The target is a DUF6881 domain-containing protein from Actinomycetes.

Target sequence: MRYLRVEWHHDFPEEPVKLYSEIDDEGYELRKVQVFRDERLERADAETETAATGLSEVPIGPVEEIDAQEEFSASTITRAEFEHIWSRAAGPGDEPGPVTR

Starting nanobody sequence: EVQLLESGGGLVQPGGSLRLSCAASGFNFGYSLMSWVRQAPGKGPEWVSGIILITRSIYYADSVKGRFTISRDNSKNTLYLQMNSLRAEDTAVYYCAKIRLDDIETGLGYRGQGTLVTVSS

Nothing here was measured: every structure and every effect on binding is a computational prediction.

## Round 1: Y31F + I99L

The binder's Y31, in CDR1, rests against a hydrophobic patch formed by target V6, I60, I66 and F72, while I99, in CDR3, makes no steady contact. With both changed, predicted binding is weaker, and the starting design remains the template. F31 keeps the patch and a backbone hydrogen bond to target Q69, and L99 stays clear of the target, so the contacts don't explain the drop.

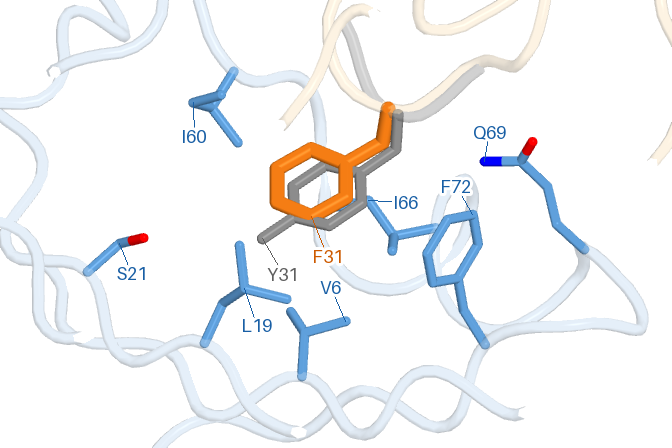
Y31F beside target V6, I60, I66, Q69 and F72, with the old side chain in gray, the new one in orange and target residues in blue. In every panel, a dashed line is a polar contact in that particular model; the discussion ignores those that don't recur across predictions.

## Round 2: I99L + D102N

I99L returns with another CDR3 change, at a second position that has no lasting hold on the target. Computed binding goes up, and both changes enter the template. L99 grazes target E71, N102 makes no steady contact, and binder I104 replaces L101 against target F12. Removing a negative charge may help against this acidic target, though the two changes can't be separated.

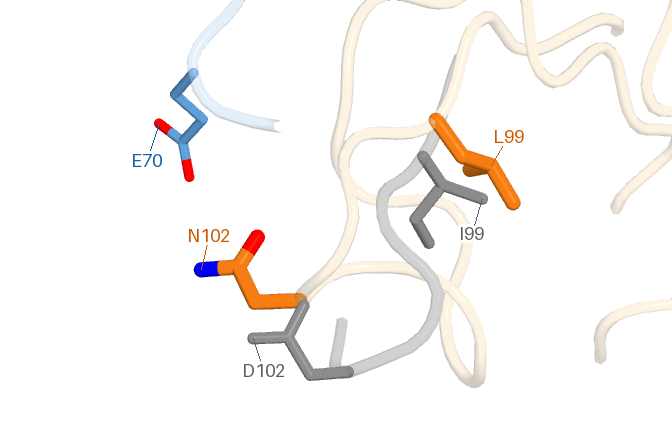
D102N and I99L, shown with target E70.

## Round 3: Y31F

This time the only change is to remove the hydroxyl from Y31, which still sits on target V6, I60, I66 and F72. Predicted affinity is much lower, so the template keeps tyrosine. F31 gains a backbone hydrogen bond to target Q69 but leaves V6, and binder N28 loses its bond to the backbone of target G61. CDR1 may sit less well in this version.

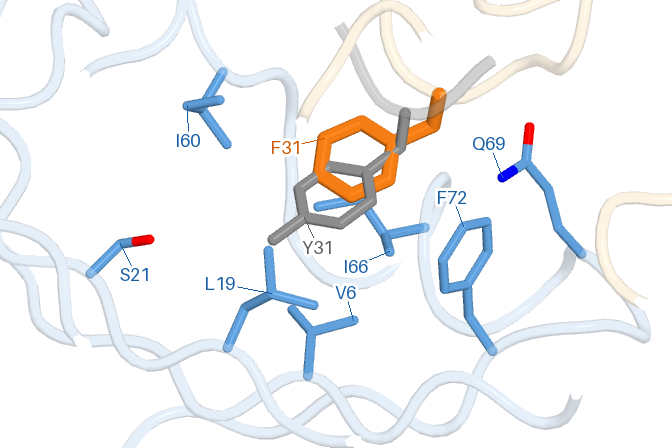
Y31F among target V6, I60, I66, Q69 and F72.

## Round 4: L53D

L53, a CDR2 leucine with no regular partner on the target, becomes aspartate. The change is predicted to stabilize the complex and joins the template. D53 lies against target V58. In CDR3, R100 now reaches target E71 and L101 reaches F12 and E15, although framework R72 loses its salt bridge to target E57. The shorter, polar side chain may let the loops settle better.

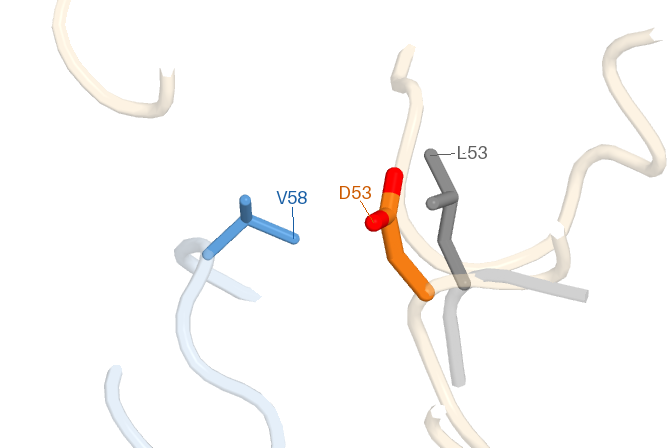
L53D next to target V58.

## Round 5: R56Y

R56, in CDR2, forms salt bridges with target E49 and E57 and leans on G54. With tyrosine there, computed binding goes down sharply, and the change is dropped. Y56 only brushes target E57, and binder D53 comes away from target V58. The likely cause is that a neutral ring cannot pair with the glutamates as arginine does.

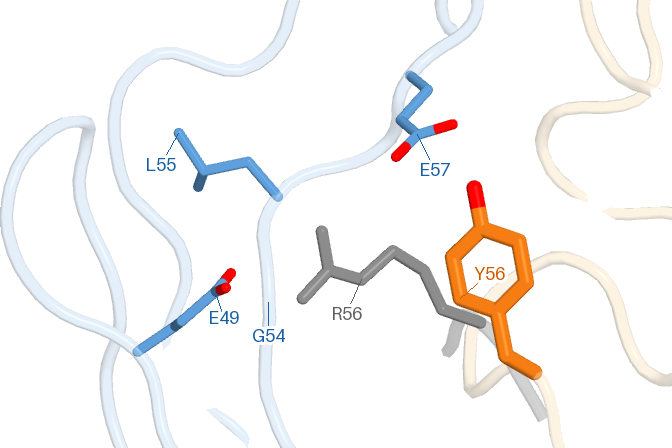
R56Y with target E49, G54, L55 and E57.

## Round 6: R56K

Lysine now replaces the same arginine, keeping a positive charge at the position that bridges target E49 and E57. Predicted binding is weaker, and R56 stays. K56 holds on to target E57 and G54 and hydrogen-bonds to the backbone of L55, but the E49 salt bridge is gone. Charge alone seems insufficient: arginine's broad tip probably spans the glutamates better.

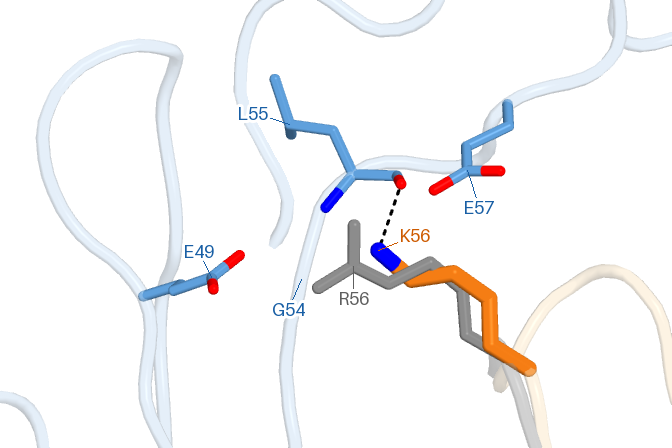
R56K with target E49, G54, L55 and E57.

## Round 7: S57R + Y59K + L99K

S57 and Y59, in CDR2, both hydrogen-bond to target E15, while L99 just grazes target E71. Making all three basic has a strongly negative predicted effect, and the template is unchanged. R57 forms a salt bridge with target E15, and K59 with E14 and E15, but K99 finds no partner and binder L101 leaves target W8 and H10. The new charge pairs may not make up for disturbed CDR3 packing.

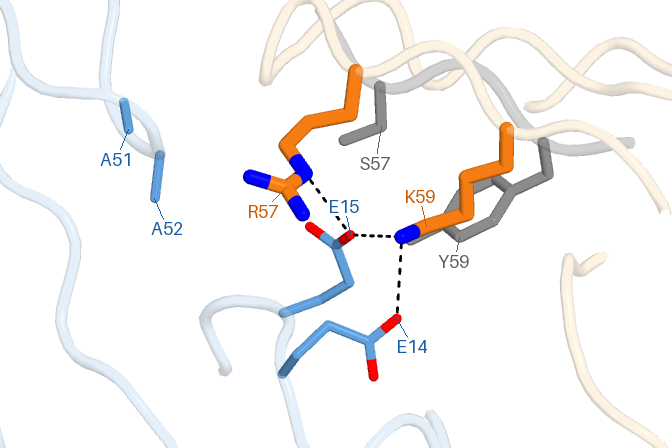
S57R and Y59K near target E14, E15, A51 and A52.

## Round 8: K98V

K98, at the base of CDR3, donates a hydrogen bond to target Q69. Valine is predicted to destabilize the complex substantially, so lysine stays. V98 has no steady contact with the target, and binder I54 slips off target I60. A short, nonpolar side chain cannot supply the Q69 bond, and losing a positive charge may add to the cost.

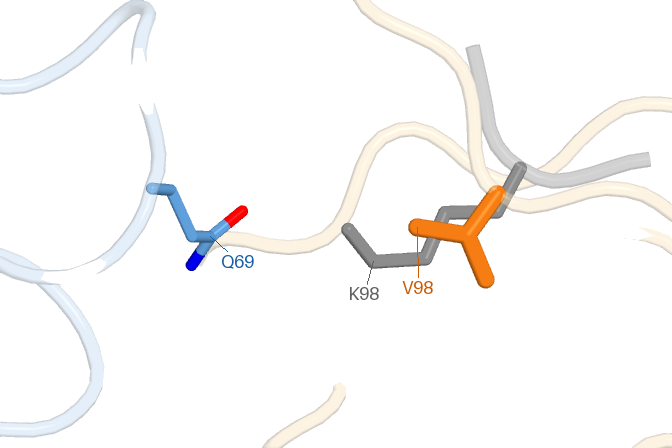
K98V beside target Q69.

## Round 9: D53L + Y59T + I104L

In the template, D53 touches target V58, Y59 bonds to target E15, and I104 rests on target F12. Predicted affinity is far lower with these changes, and none is kept. L53 only skims target S56 and V58, and T59 loses E15. L104 retains target F12, but binder L101 leaves both W8 and F12. Undoing round 4 probably accounts for part of the loss.

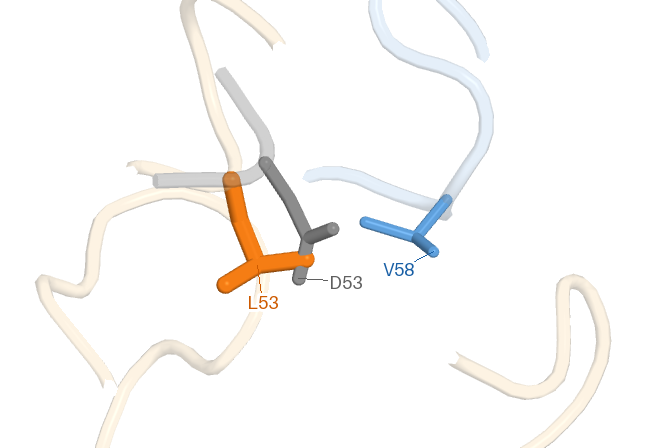
D53L next to target V58.

## Round 10: N102Y

N102 has by now settled against target H10 and D11, hydrogen-bonding to both the side chain and the backbone of D11. With tyrosine, computed binding goes down, so asparagine remains. Y102 trades those contacts for target F12, and its neighbor L101 loses target W8. A small amide appears to suit this polar stretch of loop better than a bulky ring.

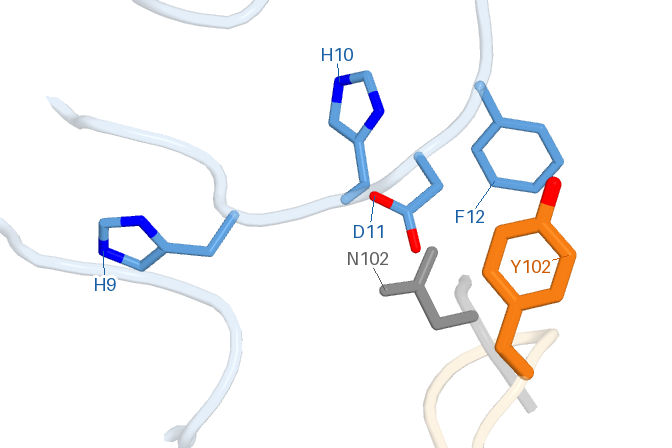
N102Y along target H9, H10, D11 and F12.

## Round 11: T55V + Y59H

Both of these CDR2 residues hydrogen-bond to target E15, and T55 also touches target P16. The predicted effect is negative, and the pair is set aside. V55 nestles against target W8 and P16 but has no hydroxyl for E15, while H59 keeps its bond to E15 without packing against it. A looser hold on that glutamate is a plausible cause, with either change possibly responsible.

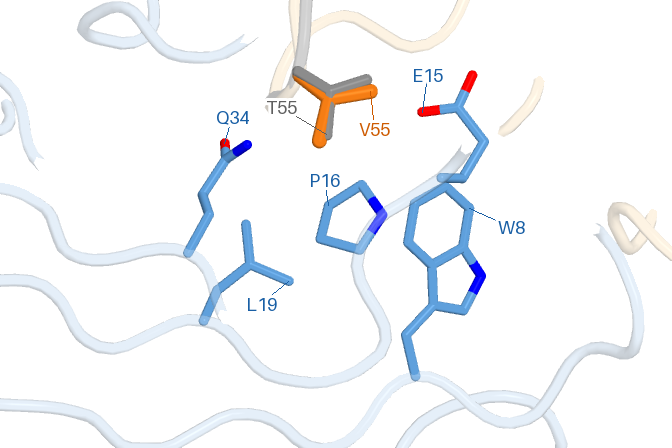
T55V among target W8, E15, P16, L19 and Q34.

## Round 12: Y31N + L99N

Asparagine replaces both Y31, on the target's hydrophobic patch, and L99, at the fringe of target E71. Predicted binding is much weaker, and the template stands. N31 hydrogen-bonds to the backbone of target P59 and G61 but keeps only I60 from the patch. Over in CDR2, T55 loses target E15 and P16. The ring at position 31 may help seat the whole binder, though its removal is not tested alone.

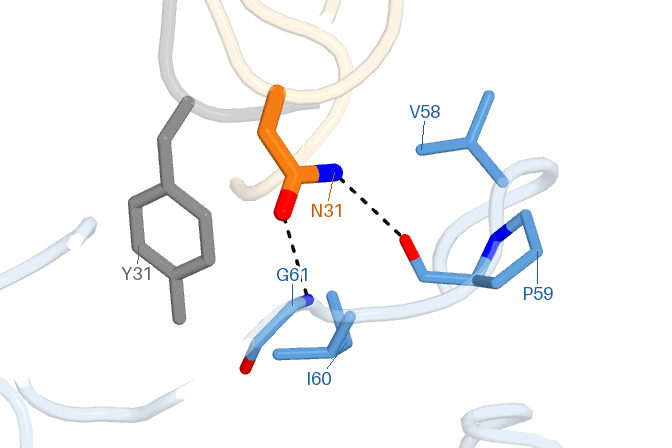
Y31N near target V58, P59, I60 and G61, with the old binder laid onto the new pose.

## Round 13: Y31F + S57R

Y31 covers target V6, I60, I66 and F72, and S57 hydrogen-bonds to target E15. Changing them together lowers predicted affinity, so neither change carries forward. F31 touches the same patch, while R57 makes a salt bridge to target E15 and a hydrogen bond to the backbone of A52. These contacts look favorable and leave the result unexplained.

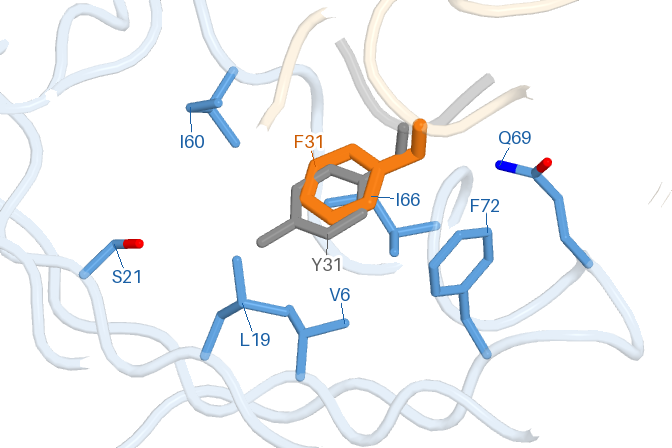
Y31F facing target V6, I60, I66 and F72.

## Round 14: Y31F + R100D + L101P

Alongside the swap at the hydrophobic patch come two CDR3 changes. R100 lies against target E71, and L101 touches target W8, H10, F12 and E15 while its backbone bonds to E71. Computed binding falls steeply, and the template holds.

F31 keeps the patch, but D100 puts a negative charge near target E70, and P101 retains only target F12. Binder N102 also loses a bond to target D11. Charge repulsion and lost packing could both contribute, as could proline's lack of a backbone NH.

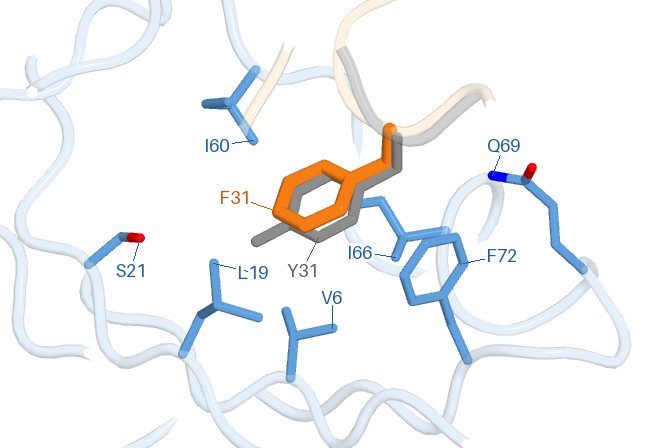
Y31F with target V6, I60, I66 and F72 around it.

## Round 15: R56Y + L101T

These changes replace the arginine that pairs with target E49 and E57 and the leucine that sits among target W8, H10 and F12. They are predicted to destabilize the complex greatly and are discarded. Y56 meets target G54 and the backbone of L55 but forms no salt bridge. T101 keeps only target F12, and binder N102 loses target H10 and its bonds to D11. Round 5 suggests R56Y is costly enough alone, leaving threonine's share uncertain.

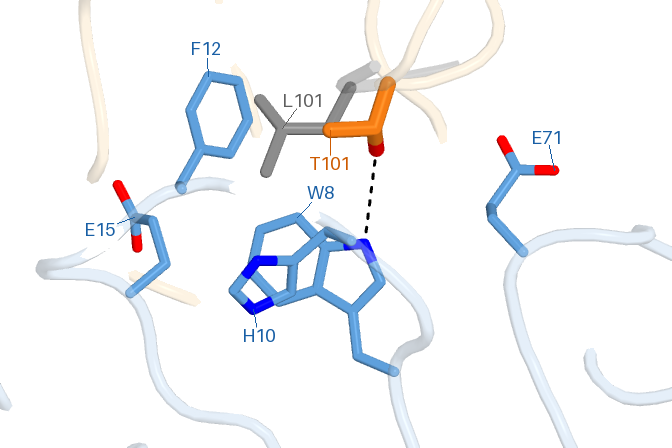
L101T among target W8, H10, F12, E15 and E71.

## Round 16: R56N + L101Q + N102R

The same arginine and leucine become amides, and N102, the partner of target H10 and D11, becomes arginine. Predicted affinity is much lower, so all three are left behind. N56 only skirts target L55 and E57, Q101 shifts to target D11 and F12, and R102 has no steady contact. Giving up the salt bridges and the packing against target W8 probably outweighs glutamine's new hydrogen bond to the D11 backbone.

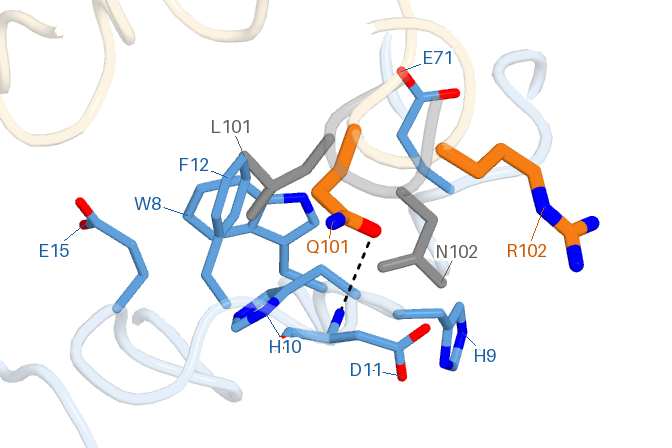
L101Q and N102R with target W8, H10, D11, F12, E15 and E71.

## Round 17: N28T + Y31F + N102D

In CDR1, N28 touches target G61 and Y31 covers the hydrophobic patch, while in CDR3, N102 bonds to target D11. The predicted effect is negative, and the template stays as it is. T28 makes only glancing contact with target P59 and E65, and F31 keeps the patch. D102 still bonds to the backbone of target D11, but now faces its side chain with a like charge, which may explain some of the decline.

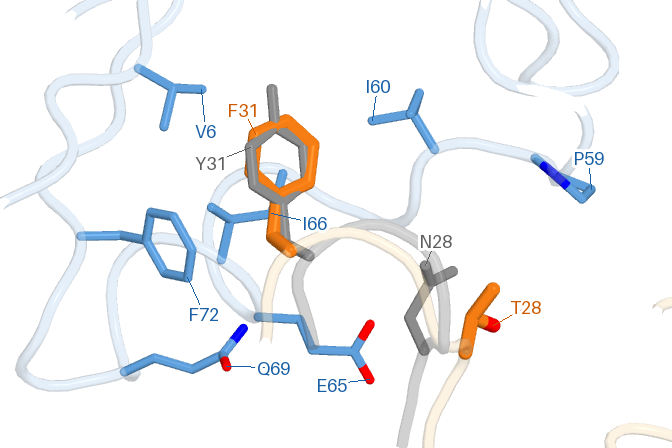
Y31F and N28T with target V6, P59, I60, E65, I66 and F72.

## Round 18: G30A + Y31F + L108K

G30 lightly touches target V58, its neighbor Y31 lies on the hydrophobic patch, and L108, in CDR3, has no steady target contact. Predicted binding is stronger, and all three changes enter the template.

A30 brushes target S56, V58, P59 and I60, F31 keeps the patch, and K108 stays off the interface. Binder D53 gains hydrogen bonds to target S56 and the backbone of E57. Alanine may steady CDR1, and lysine may complement the target's negative charge. No single change can take the credit, least of all Y31F, which was unfavorable alone in an earlier template.

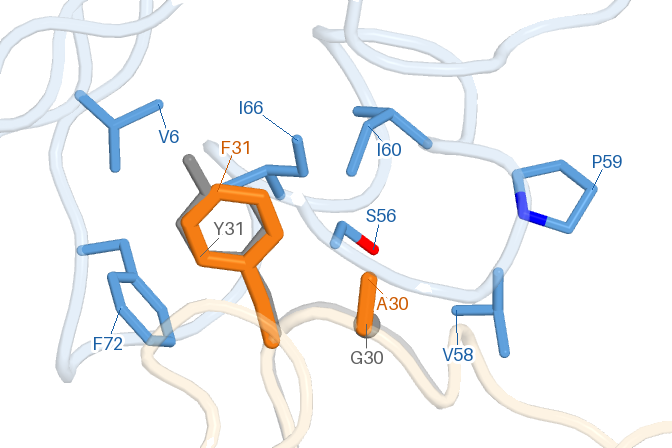
Y31F and G30A with target V6, S56, V58, P59, I60, I66 and F72.

## Round 19: L101P

L101 still contacts target W8, H10, F12 and E15, with a backbone hydrogen bond to E71. With proline as the only change, computed binding goes down sharply, and leucine stays. P101 keeps target W8, H10 and F12 but loses E15 and the E71 bond. Proline has no backbone NH to donate and restricts the loop's shape, either of which could explain the loss.

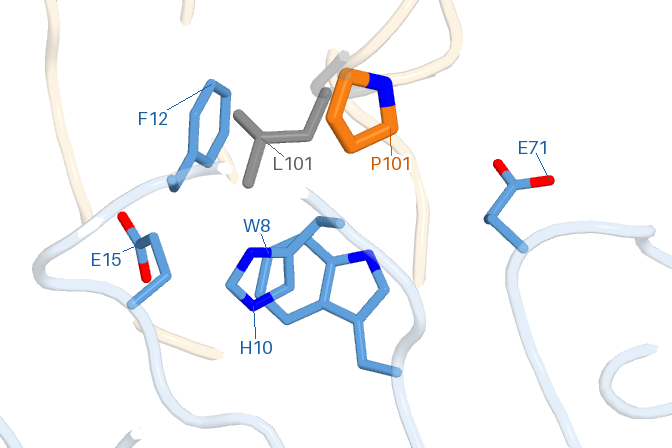
L101P among target W8, H10, F12, E15 and E71.

## What this target wants

The best design is the template from round 18, which carries G30A + Y31F + L53D + I99L + D102N + L108K. Its predicted binding is far stronger than that of the starting nanobody, and its interface is modelled with confidence.

Final sequence: EVQLLESGGGLVQPGGSLRLSCAASGFNFAFSLMSWVRQAPGKGPEWVSGIIDITRSIYYADSVKGRFTISRDNSKNTLYLQMNSLRAEDTAVYYCAKLRLNDIETGKGYRGQGTLVTVSS

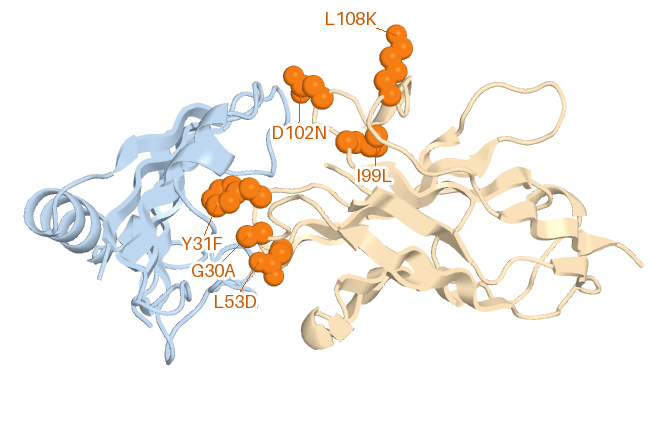
The whole final complex, with the target in pale blue, the binder in pale orange and side chains that differ from the start as orange spheres.

The predictions favor hydrophobic anchors in CDR1 and CDR3. An aromatic ring at binder position 31 covers target V6, I60, I66 and F72, with phenylalanine coming out ahead only in the company of A30 and K108. Leucine at 101 fits against target W8, H10 and F12 and leaves its backbone free to bond to E71.

Around these anchors, the predictions favor polar side chains matched to their partners: arginine at 56 for the acidic site around target E49 and E57, lysine at 98 for target Q69, and neutral asparagine at 102 for target D11. Aspartate suits position 53, beside target S56 and V58, and the hydroxyl-bearing T55, S57 and Y59 suit target E15.

They disfavor proline at 101 and replacing R56 or K98. Designs that lose the ring at 31, or put an acid at 100 or 102, also fare worse, though those changes come bundled with others. So do designs with basic residues at 57 or 59: even on this acidic target, an extra salt bridge does not guarantee higher predicted affinity.